# Mutating an antibody Fv against a Curvibacter metalloprotease

The target sequence, from a neutral zinc metalloprotease of an unclassified Curvibacter: MSAPNENKLASLRDRRHALLAQVAGLEIEIAMELNDRPAACEAQVRMFAEVAARRALRGLDLNGGQ

The starting antibody Fv: VH: EVQLVESGGGLVQPGGSLRLSCAASGFTPGVYEDHWVRQAPGKGLEWVASIIPIGGNIYYADSVKGRFTISADTSKNTAYLQMNSLRAEDTAVYYCARQDLVGPPDTEMEYWGQGTLVTVSS VL: DIQMTQSPSSLSASVGDRVTITCRASQSISSYLAWYQQKPGKAPKLLIYSASNLQSGVPSRFSGSRSGTDFTLTISSLQPEDFATYYCQQSKSYPLTFGEGTKVEIK

The site comprised helical target residues between M32 and F48, along with loop residues N35 and D36. The heavy chain (HC) covered M32, C41, Q44, V45 and F48, the light chain (LC) lay along N35 to P38, and both reached R37. Below, antibody residues carry HC or LC, and numbering is sequential along each chain.

All structures and binding effects here were computed predictions, not measurements. Each candidate was compared with the parent sequence, the best design up to that point.

## CDR-H2 and the light-chain loops

The first candidate combined HC G55L with LC S93Y. HC G55 only grazed target Q44, while LC S93 hydrogen-bonded to the backbone of target N35. Compared with the parent sequence, the pair produced looser predicted binding and was dropped. The complex could not be modelled reliably, and neither mutation could be blamed individually.

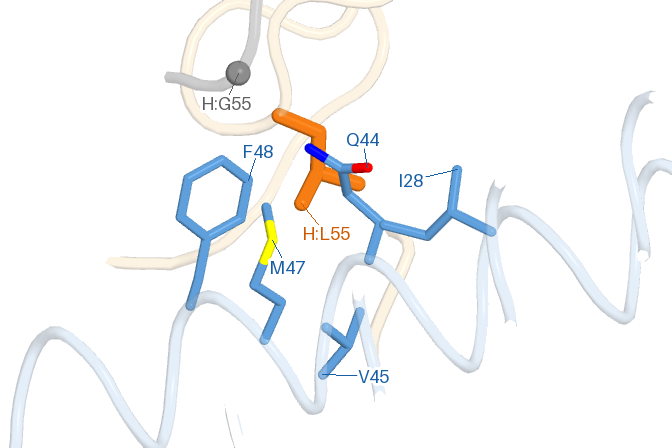
HC G55L is overlaid on the parent's pose near target Q44, M47 and F48, with the old residue gray, the new one orange and target residues blue. Each close-up shows one of several predicted models, with close polar atoms joined by dashes; a bond that most other predictions lack is treated as absent in the text.

LC S91R changed a CDR-L3 serine that formed a backbone hydrogen bond with target R37. Its likely effect was stronger predicted binding, and it entered the parent sequence. The arginine kept that bond, while LC Y94 lost its own hydrogen bond to R37. These contacts did not explain the gain.

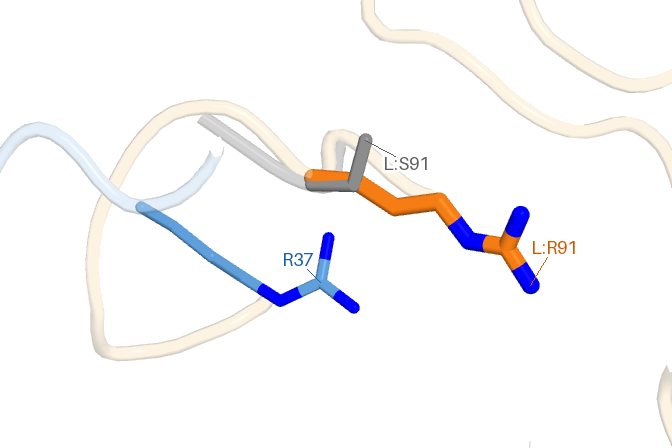
LC S91R is shown with target R37.

LC Y32W enlarged the CDR-L1 ring that rested against target P38. When it was introduced, predicted binding was greatly weakened, so the tyrosine stayed. No dependable bound structure emerged. Aromatic rings often stack well on proline, but the larger indole may not have fitted the same way.

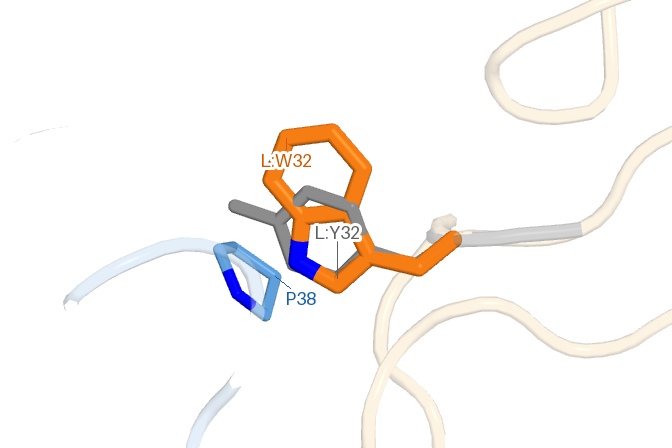
LC Y32W is overlaid on the parent's pose beside target P38.

## The heavy chain and the helical surface

HC L101V shortened a CDR-H3 leucine that touched target C41. Modelled binding by this candidate trailed that of the parent sequence, and the leucine was retained. Valine still reached C41, but its shorter, beta-branched side chain probably filled the space less well.

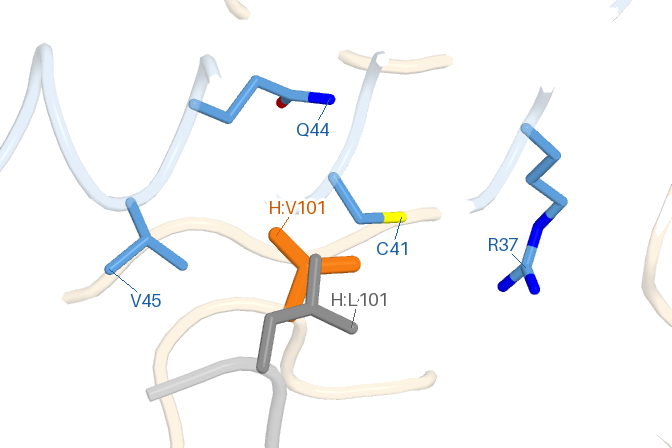
HC L101V is shown among target R37, C41, Q44 and V45.

The next candidate paired HC Y32Q with HC I52L. HC Y32, in CDR-H1, had no lasting target contact, whereas HC I52, in CDR-H2, lay against target Q44. Engineered into the parent sequence, the mutations tightened predicted binding, and both were carried forward. The glutamine also made no lasting contact and the leucine still met Q44, but nearby HC I54 gained packing against target Q44 and M47. CDR-H2 may have settled more closely on the helix, although neither mutation was tested alone.

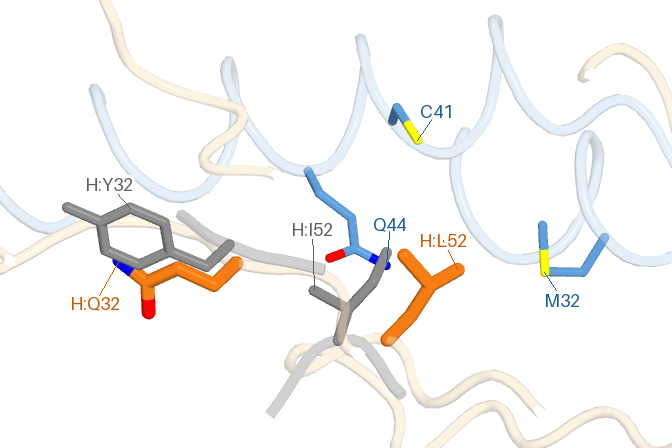
HC I52L and HC Y32Q are shown with target M32, C41 and Q44.

HC I54G removed the side chain of a residue that by now touched target I28, Q44 and M47 and made a backbone hydrogen bond with Q44. It was predicted to impair binding and was set aside. Glycine held none of those contacts steadily, suggesting that the isoleucine both covered nonpolar surface and helped position the backbone.

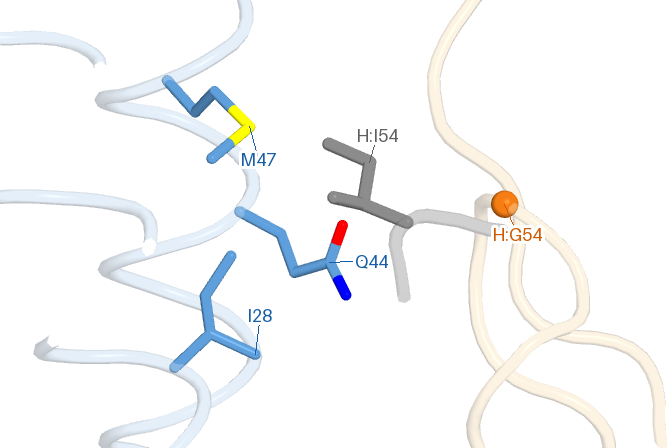
HC I54G is shown with target I28, Q44 and M47.

HC N57I replaced a CDR-H2 asparagine that now leaned on target M32. Compared with the parent sequence, it produced equivalent predicted binding and was not adopted. Isoleucine touched the same methionine, so a more hydrophobic side chain apparently added little there.

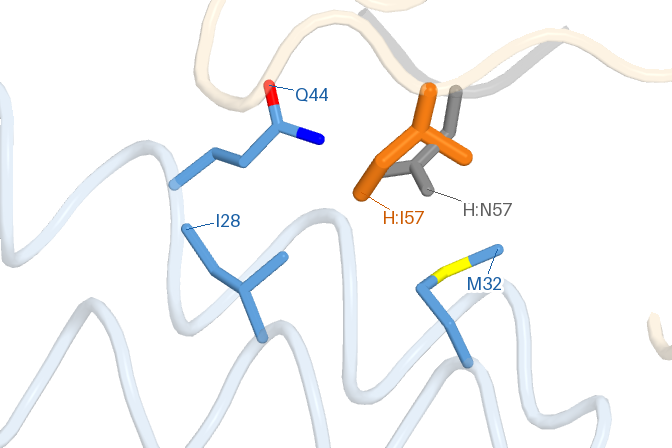
HC N57I is shown near target I28, M32 and Q44.

## CDR-L1 and the CDR-H2 backbone

LC Y32L put an aliphatic side chain in place of the tyrosine against target P38. The effect was much weaker predicted binding, and the parent sequence stood. The candidate's placement on the target was uncertain. Since tryptophan had also fared badly, this position seemed to need tyrosine's particular shape or its hydroxyl, beyond simple hydrophobicity or aromaticity.

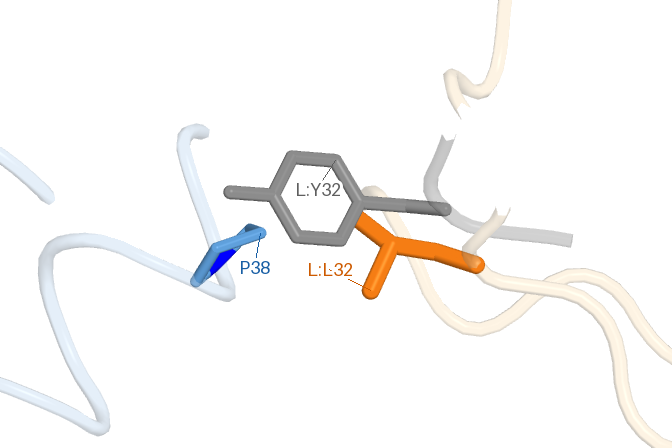
LC Y32L is shown beside target P38.

HC G56P altered a CDR-H2 glycine with no persistent target contact. When it was introduced, predicted binding improved, and this candidate became the parent sequence. Proline made no persistent contact either. Because its ring restricts the backbone, it may have steadied the loop carrying HC L52 and HC I54.

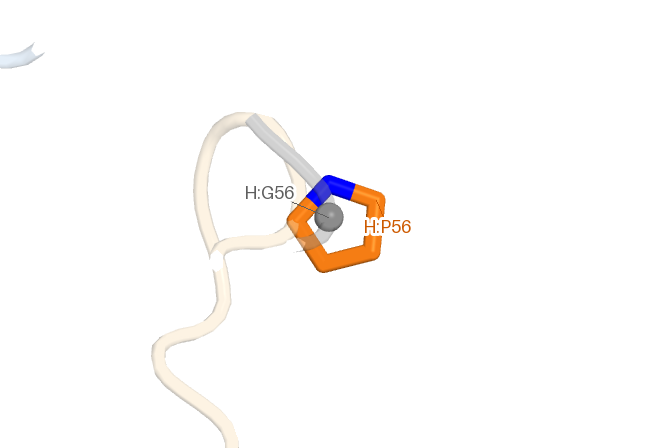
HC G56P is shown with no target residue close enough to draw.

## CDR-L3 and CDR-H3

LC S93K replaced the serine that hydrogen-bonded to the backbone of target N35. Computed binding resembled that of the parent sequence, which was left as it was. Lysine packed against N35 instead, and the new contact may have roughly offset the lost bond.

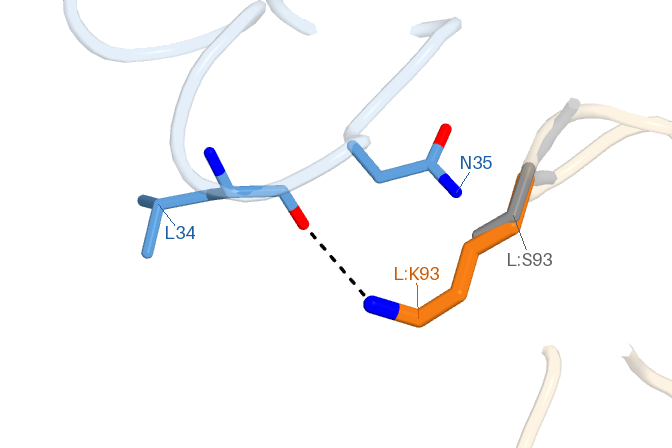
LC S93K is shown with target L34 and N35.

LC Y94I changed a tyrosine that lay against target R37 and formed a backbone hydrogen bond with target N35. Engineered into the parent sequence, it sharply loosened predicted binding and was discarded. No trustworthy model of its contacts was obtained. A flat ring can stack against arginine, an interaction that isoleucine presumably could not replace.

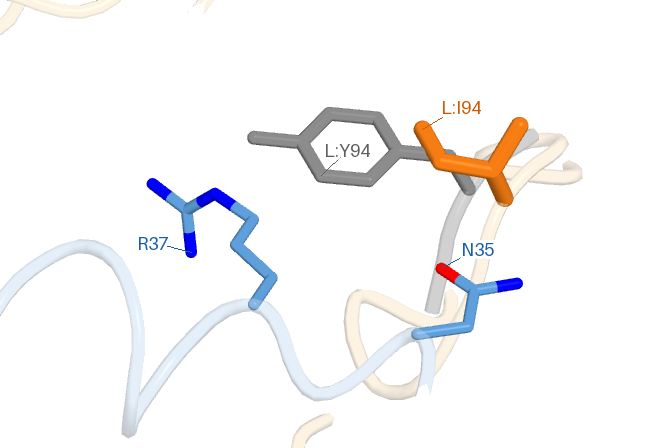
LC Y94I is overlaid on the parent's pose near target N35 and R37.

HC V102M lengthened a CDR-H3 side chain that touched target V45. It made essentially no difference to modelled binding, and the valine remained. Methionine reached target F48 as well as V45, and LC S93 gained packing on target N35. The cost of ordering a flexible side chain may have cancelled the benefit.

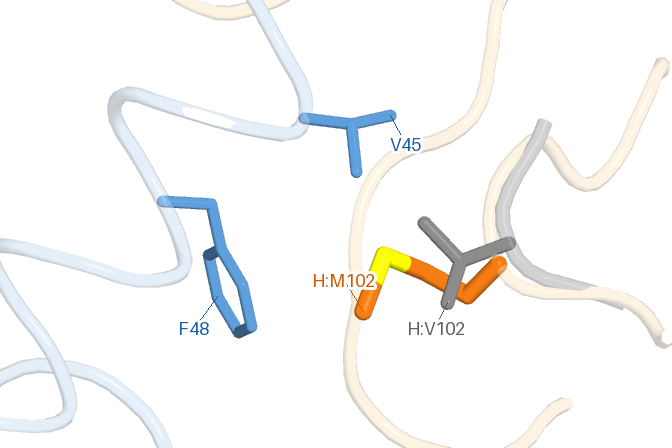
HC V102M is shown with target V45 and F48.

## Around target D36 and R37

LC R91S restored the original serine where arginine made a backbone hydrogen bond with target R37. Compared with the parent sequence, it produced far looser predicted binding, so the arginine stayed. Serine kept the bond, HC T107 gained a backbone hydrogen bond with R37, and HC I54 lost contact with target I28. Those changes hinted that LC position 91 influenced how the whole Fv sat, though the mechanism remained unclear.

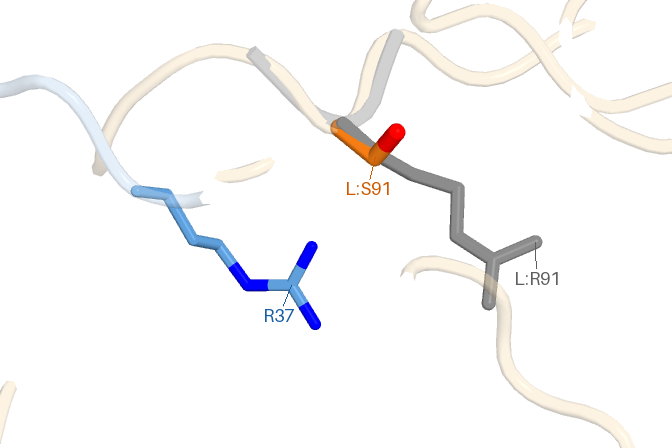
LC R91S is shown beside target R37.

HC E33A removed the CDR-H1 carboxylate that formed a salt bridge with target R37. Its effect was much weaker computed binding, and the mutation was rejected. The bound arrangement could not be predicted with confidence. Alanine presumably left the enclosed arginine without its countercharge.

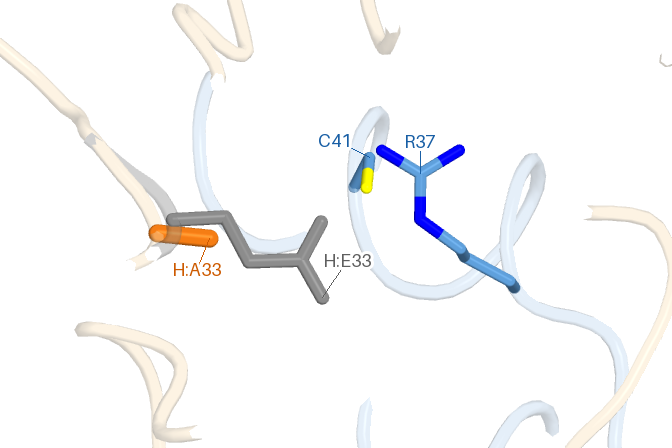
HC E33A is overlaid on the parent's pose near target R37 and C41.

LC K92Y replaced a CDR-L3 lysine that formed a salt bridge with target D36, bonded backbone to backbone with R37 and touched P38. When it was introduced, predicted binding was severely weakened, and the lysine was kept. No reliable complex was found. Losing the charge pair was a plausible cause, as was crowding by the ring.

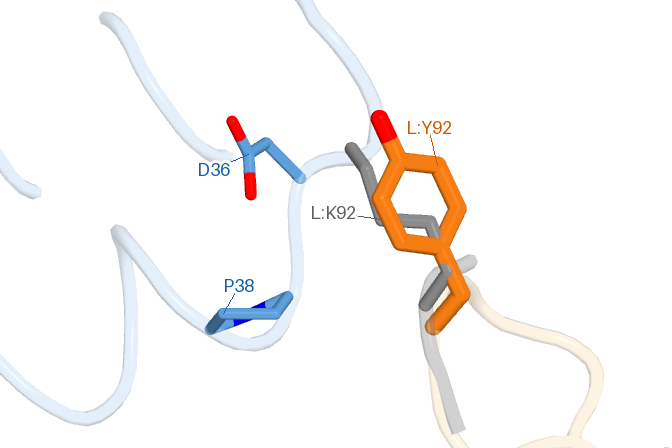
LC K92Y is shown with target D36 and P38.

## The interface as a whole

The best design carried HC Y32Q, HC I52L, HC G56P and LC S91R: VH: EVQLVESGGGLVQPGGSLRLSCAASGFTPGVQEDHWVRQAPGKGLEWVASILPIGPNIYYADSVKGRFTISADTSKNTAYLQMNSLRAEDTAVYYCARQDLVGPPDTEMEYWGQGTLVTVSS VL: DIQMTQSPSSLSASVGDRVTITCRASQSISSYLAWYQQKPGKAPKLLIYSASNLQSGVPSRFSGSRSGTDFTLTISSLQPEDFATYYCQQRKSYPLTFGEGTKVEIK

Its predicted binding was far better than that of the starting Fv, and its interface was modelled with moderate confidence.

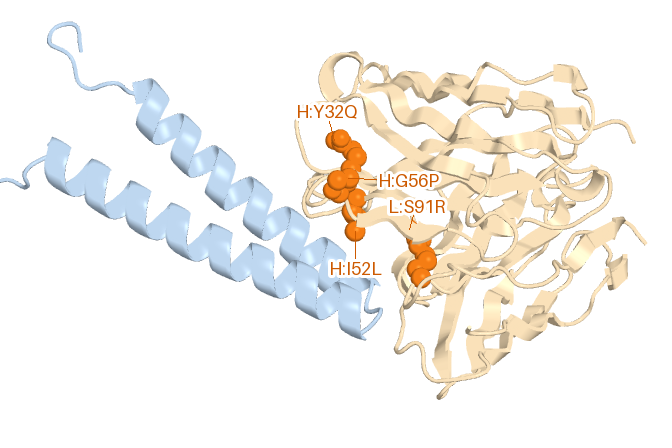
The final complex is shown with the target pale blue, the antibody pale orange and the side chains that differ from the start as orange spheres.

The predictions favored a closely matched setting for target D36, R37 and P38. That meant an acid at HC 33 and a tyrosine at LC 94 for R37, a lysine at LC 92 for D36, and a tyrosine at LC 32 for P38. Arginine was preferred to serine at LC 91, for reasons the contacts left open.

On the helical surface, they favored hydrophobic side chains with enough reach: isoleucine at HC 54 and leucine at HC 101. Proline at HC 56 helped without a steady contact, and HC L52 and HC Q32 were supported only as a pair. HC 57, HC 102 and LC 93 each tolerated an alternative without gain. By these predictions, the changes to avoid were removing either salt bridge, replacing the LC tyrosines at 32 and 94, reverting LC R91, and trimming HC I54 or HC L101.